# Side-chain substitutions in a nanobody against a bacterial peroxiredoxin

The site on this bacterial thioredoxin-dependent peroxiredoxin poses a problem of mixed chemistry. Tryptophans and other nonpolar residues lie among hydroxyl groups and charges of both signs, spread over loops and helices. A binder has to cover the nonpolar surface without stranding polar groups or bringing like charges together.

Target sequence: MTTATAAPETTPISLGSIAPDFSLPDSENKQWKLSKFLGKKPVALFFYPLDWSPTCTKENACFSRDLSRFGKCAEVAGISIDSVWSHKAWKTHMGLNHTLLADMQRKVCKAYGLYFPDANISQRATVLIGKNGKIAWVHVEPDITKERDYKELEDQLAKLQ

Starting nanobody (VHH): QVQLAESGGGLVQAGGSLRLSCAASGRTDSILEMGWFRQAPGKERDFVAGIVVARGITYYADSVKGRFTITRDNYKNTLYLQMDSLKPEDTAVYYCKGNYYDKDKKQFYEVWGQGTLVTVSS

Residues are numbered sequentially along each chain, not by an antibody scheme, and all substitutions are in the nanobody. The structures and the effects on binding are computed estimates that no experiment has tested.

## 1. I57→N/Q107→R/E110→D

The design I57→N/Q107→R/E110→D is expected to hurt binding greatly relative to the starting nanobody. Originally, I57 in CDR2 rests against target W52 and H93. In CDR3, Q107 touches target F116 and I144, while E110 forms a salt bridge with target R106 and a hydrogen bond to N120. The variant cannot be placed reliably, so its new contacts are unknown.

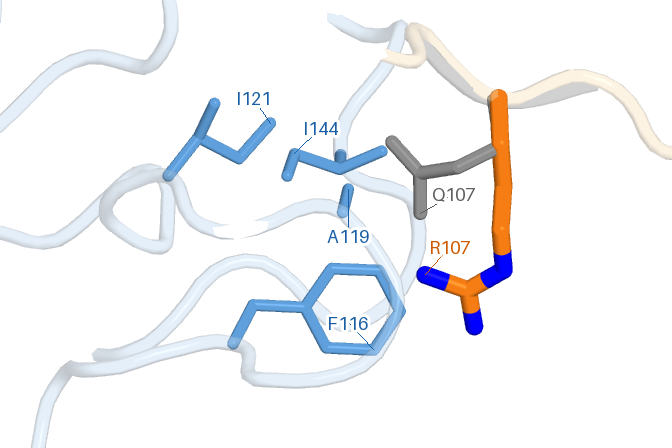
Q107→R is overlaid on the earlier pose near target F116 and I144, with the old side chain gray, the new one orange and target residues blue. These views use one predicted model apiece and draw its polar contacts as dashes; the description keeps to bonds found in a majority of the models.

## 2. I57→V/Y59→A/N99→Y

A large loss of binding is also predicted for I57→V/Y59→A/N99→Y. Alanine removes the CDR2 ring that covers target W52, W85, S86 and A89, valine shortens its neighbor, and tyrosine adds bulk where CDR3 meets target L50. Lost packing is a plausible cause, but no dependable pose emerges to confirm it.

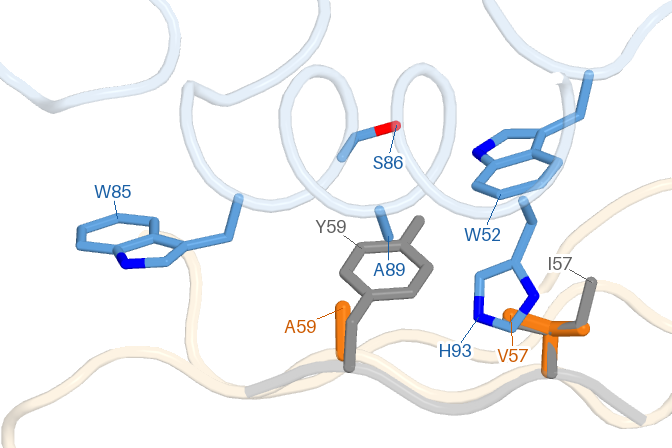
Y59→A and I57→V are overlaid on the earlier pose beside target W52, W85 and H93.

## 3. V52→P/Y59→W/F108→R

Combining V52→P/Y59→W/F108→R is expected to hurt severely. Proline constrains the CDR2 backbone where binder V52 touches target W52, tryptophan enlarges position 59, and arginine brings charge where F108 lies against target P49, L50 and S53. The binding mode is uncertain, and no single substitution can be blamed.

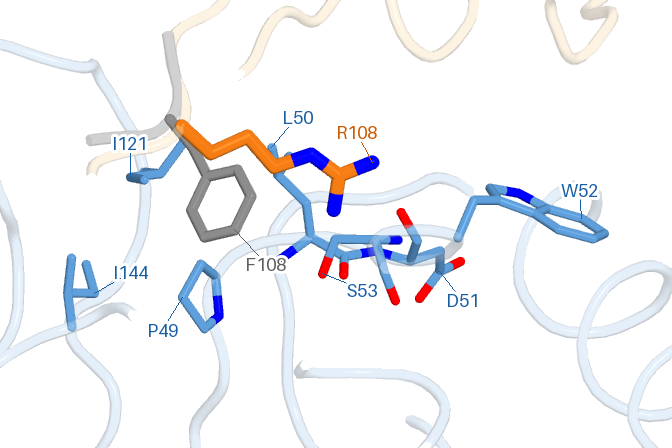
F108→R is overlaid on the earlier pose near target P49, L50 and S53.

## 4. I57→T

On its own, I57→T is expected to hurt greatly. Isoleucine packs against target W52 and H93, whereas the smaller, more polar threonine makes no consistent contact. Binder R55 trades target M94 for a hydrogen bond and packing with H93, and F108 reaches target I144, but these gains apparently cannot replace nonpolar cover over the two rings.

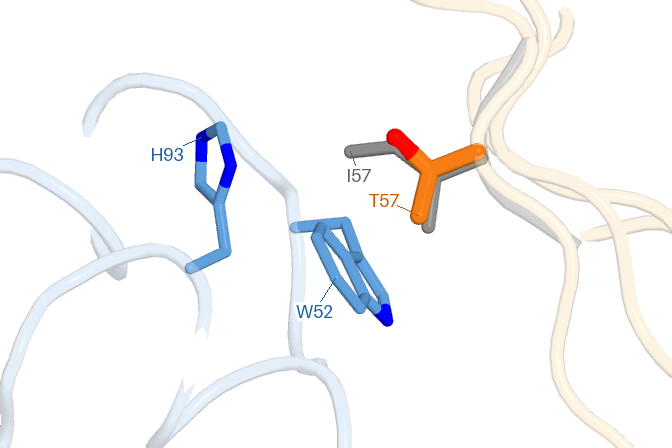
I57→T is shown with target W52 and H93.

## 5. F108→Y

The substitution F108→Y is expected to help. The ring keeps its contacts with target P49, L50 and S53, and the added hydroxyl forms a hydrogen bond to T55. Gaining a polar partner while preserving packing probably explains the benefit. This becomes the best design so far.

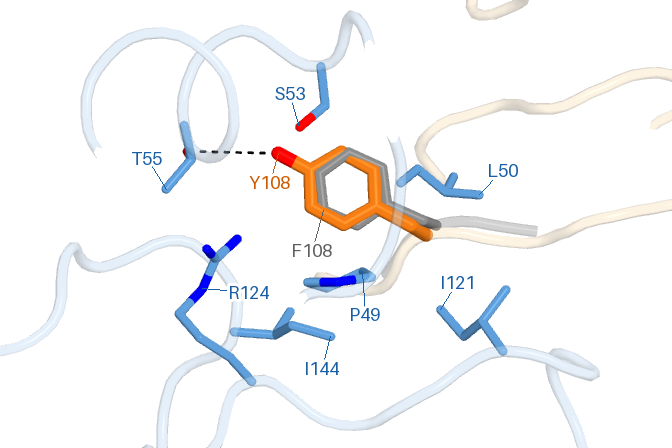
F108→Y is shown among target P49, L50, S53 and T55.

## 6. Y59→W/Y109→R/E110→D

Added to the Y108 design, Y59→W/Y109→R/E110→D is expected to hurt badly. It enlarges the ring beside target W85, replaces the tyrosine on target A119 with a cation, and shortens the acid that reaches target R106 and N120. Without a trustworthy pose, the fate of these contacts is unknown.

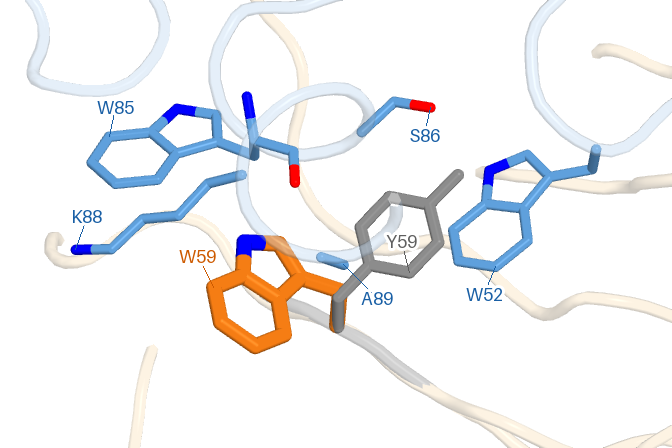
Y59→W is overlaid on the earlier pose beside target W52, W85, S86 and A89.

## 7. I57→N

Tested alone, I57→N is expected to hurt binding substantially. Asparagine exchanges the packing on target W52 and H93 for a hydrogen bond to H93, and binder R55 also bonds to that histidine. Together with the threonine result, this suggests that hydrogen bonds are a poor replacement for hydrophobic contact here.

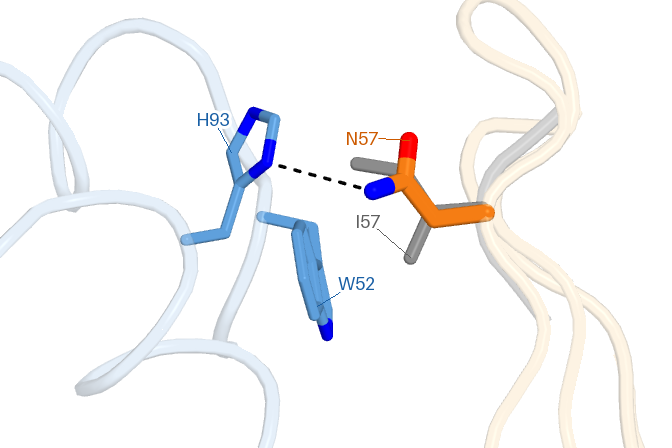
I57→N is shown beside target W52 and H93.

## 8. I57→V/Q107→S/Y108→E

For I57→V/Q107→S/Y108→E, the prediction is again a large loss. Smaller side chains replace those facing target W52 and H93 (position 57) and F116 and I144 (position 107), while an acid replaces the tyrosine bonded to target T55. The modeled complex is too uncertain to separate these effects.

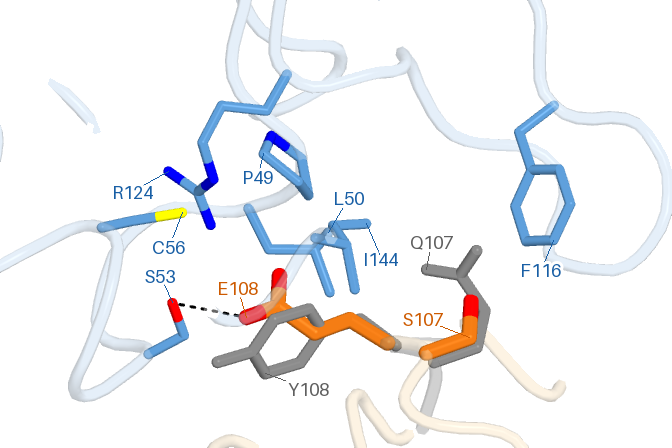
Y108→E and Q107→S are shown near target P49, S53, F116 and I144.

## 9. L32→W

In CDR1, L32→W is expected to help. Leucine touches only target S53, whereas tryptophan spreads across L50, W52 and S53 and forms a hydrogen bond to the D51 backbone. The indole likely suits this loop because it combines a broad nonpolar face with an NH donor.

Elsewhere, binder Y59 gains a hydrogen bond to target S86, Y108 loses contact with target L50, and E110 loses a backbone bond to target A119. The best design so far now carries W32 and Y108.

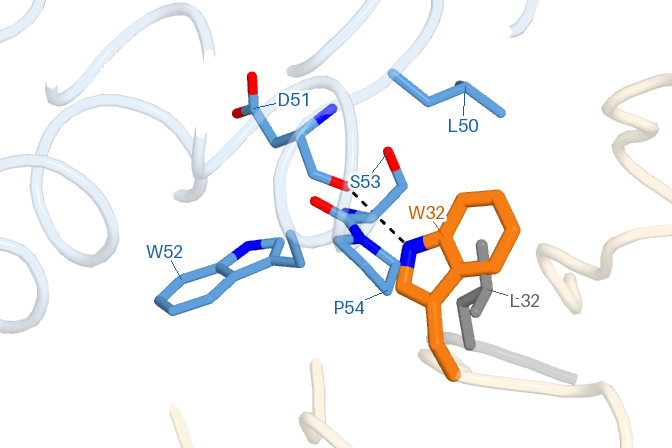
L32→W is shown against target L50, D51, W52 and S53.

## 10. Y108→F

With W32 present, reverting Y108→F is expected to leave binding about the same. Phenylalanine retains target P49 and S53 but gives up the T55 hydrogen bond and contact with I144 and T145. The hydroxyl's earlier benefit therefore seems to depend on context, although the contacts do not show why. Y108 is retained.

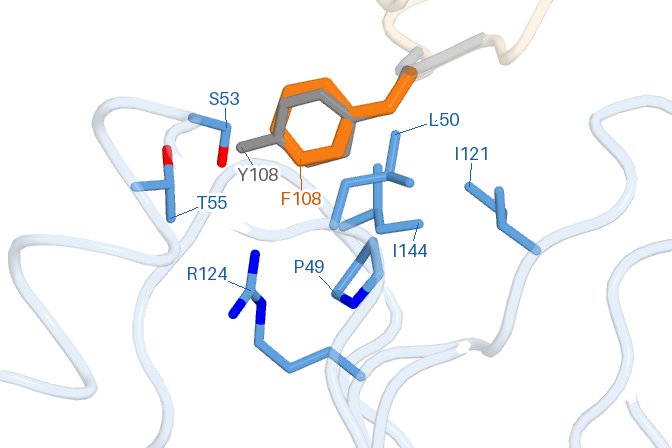
Y108→F is shown among target P49, S53, T55 and I144.

## 11. N99→D

The CDR3 substitution N99→D is expected to hurt. Both side chains touch target L50, but aspartate places a negative charge near target D82. Because the shape scarcely changes, repulsion is the likely cause, even though binder E33 no longer sits close to that same acid.

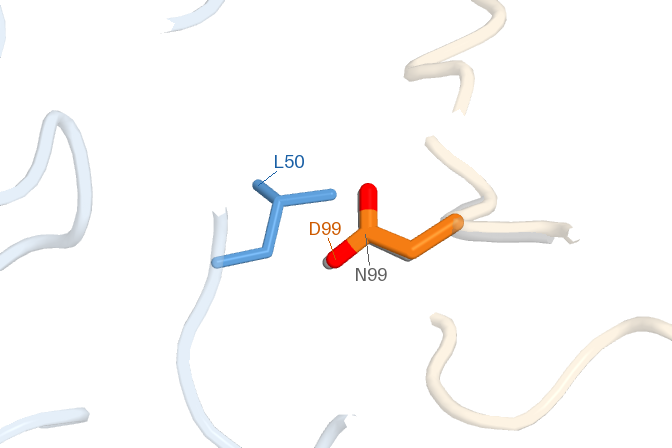
N99→D is shown beside target L50.

## 12. E33→F

Binding is expected to suffer greatly from E33→F in CDR1. Glutamate lies near target D82, a seemingly unfavorable pairing, but it also packs against target W52. Phenylalanine finds no stable contact, and binder W32 loses its bond to the target D51 backbone. These losses appear to outweigh any relief of repulsion.

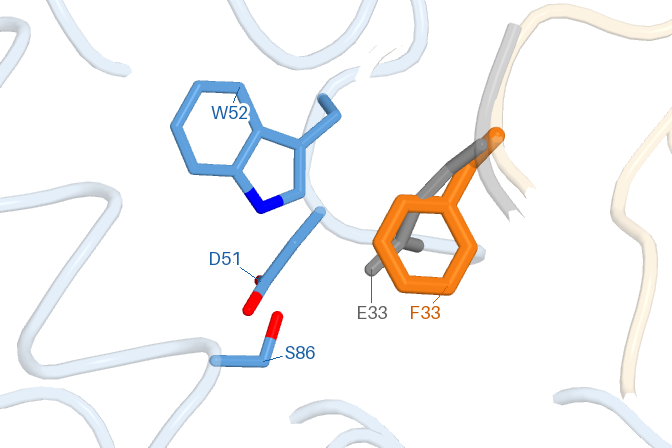
E33→F is shown near target D51, W52 and S86.

## 13. V52→I/I57→Y/Y59→I

Changing CDR2 by V52→I/I57→Y/Y59→I is expected to hurt. Each new side chain touches the same target residues as its predecessor, but I59 cannot hydrogen-bond to target S86, and binder E33 leaves target W52. Binder R45 and E110 gain backbone bonds to target Q105 and A119, respectively. The lost contacts may matter more, though no substitution is isolated.

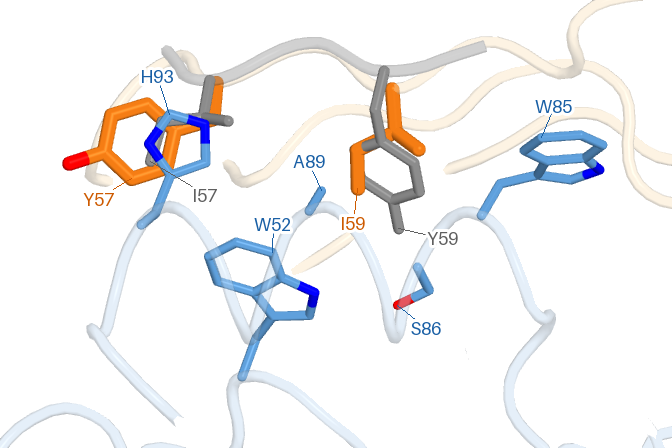
Y59→I and I57→Y are shown with target W52, W85, S86 and H93.

## 14. E33→Y/I57→T/Q107→W

The design E33→Y/I57→T/Q107→W is expected to hurt severely. It removes the glutamate and isoleucine that touch target W52 and puts an indole where glutamine meets target F116 and I144. No credible pose results. Since T57 is already damaging alone, little can be concluded about either new ring.

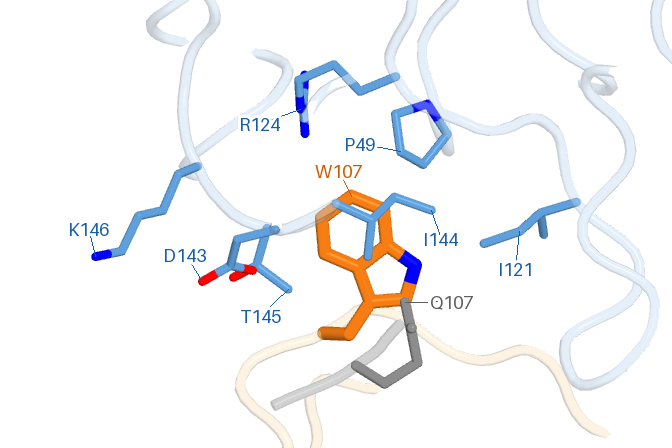
Q107→W is overlaid on the earlier pose near target P49, I121 and I144.

## 15. I57→W

Little change in binding is expected from I57→W. Tryptophan preserves the packing on target W52 and H93 and extends to M94. The position thus seems to tolerate a larger hydrophobic group without rewarding the extra surface. The best design so far keeps I57.

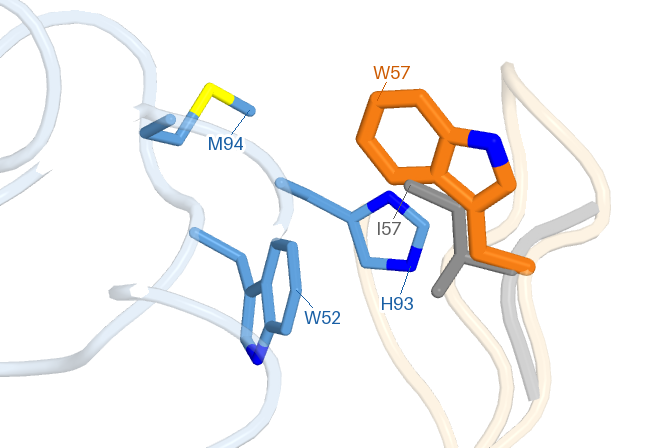
I57→W is shown against target W52, H93 and M94.

## 16. R55→K/Y108→E/E110→S

Together, R55→K/Y108→E/E110→S are expected to help. In CDR2, K55 packs against target H93, which arginine only grazes. E108 keeps contact with target I144 and hydrogen-bonds to S53, giving up the ring's contacts with P49, T55 and T145. S110 loses glutamate's links to target R106 and N120 but makes a backbone bond to A119, and binder R45 gains one to target Q105.

The new contacts may collectively outweigh the lost salt bridge, but none can be credited individually. E108 also appears in design 8, so its presence there does not establish it as harmful. All three substitutions join W32 in the best design so far.

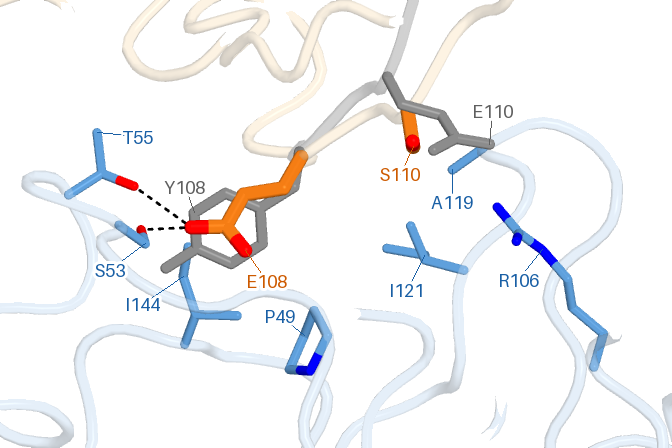
Y108→E and E110→S are shown with target S53, R106, A119 and I144.

## 17. S110→L

The substitution S110→L is expected to make little difference. Leucine keeps the backbone hydrogen bond to target A119, consistent with an interaction that needs no particular side chain. Binder E33 is no longer close to target D82, without evident benefit. S110 stays.

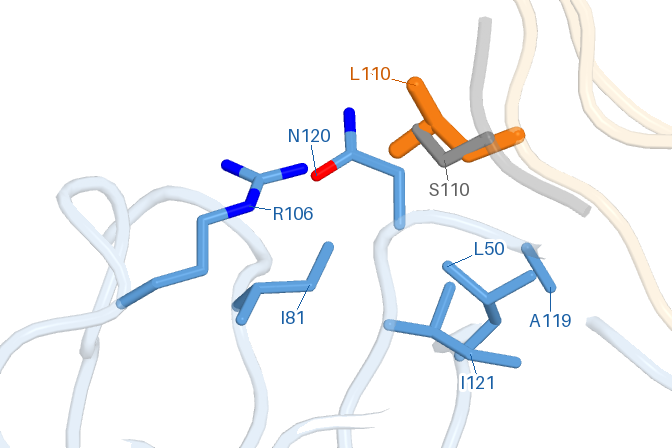
S110→L is shown near target R106, A119 and N120.

## What the predictions favor

The best design overall is design 16, which differs from the start by L32→W/R55→K/F108→E/E110→S. It is predicted to bind far better than the starting nanobody, with a confidently modeled interface.

Final sequence: QVQLAESGGGLVQAGGSLRLSCAASGRTDSIWEMGWFRQAPGKERDFVAGIVVAKGITYYADSVKGRFTITRDNYKNTLYLQMDSLKPEDTAVYYCKGNYYDKDKKQEYSVWGQGTLVTVSS

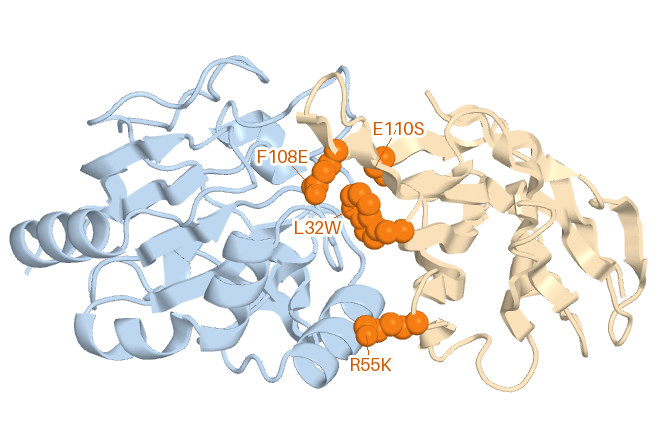
The final complex is shown with the target pale blue, the binder pale orange and the side chains that differ from the start as orange spheres.

The predictions favor hydrophobic cover around target W52. Tryptophan at binder position 32 supplies packing and a hydrogen bond to the target backbone, while position 57 needs a sizable nonpolar group, such as isoleucine or tryptophan, against target W52 and H93. Binder Y59 covers the target helix at W85, S86 and A89. Every design replacing it fares worse, although always with other substitutions present. Framework residues F37 and F47, never varied, rest on target M104 and W85, respectively.

CDR3 allows more choice. Position 108 accommodates an aromatic ring or, alongside K55 and S110, a glutamate bonded to target S53. In that setting, position 110 meets target A119 through its backbone and accepts serine or leucine.

The changes to avoid are small polar residues at binder position 57, an acid at 99 near target D82, and phenylalanine in place of binder E33, whose charge looks unfavorable but whose side chain contributes packing on target W52.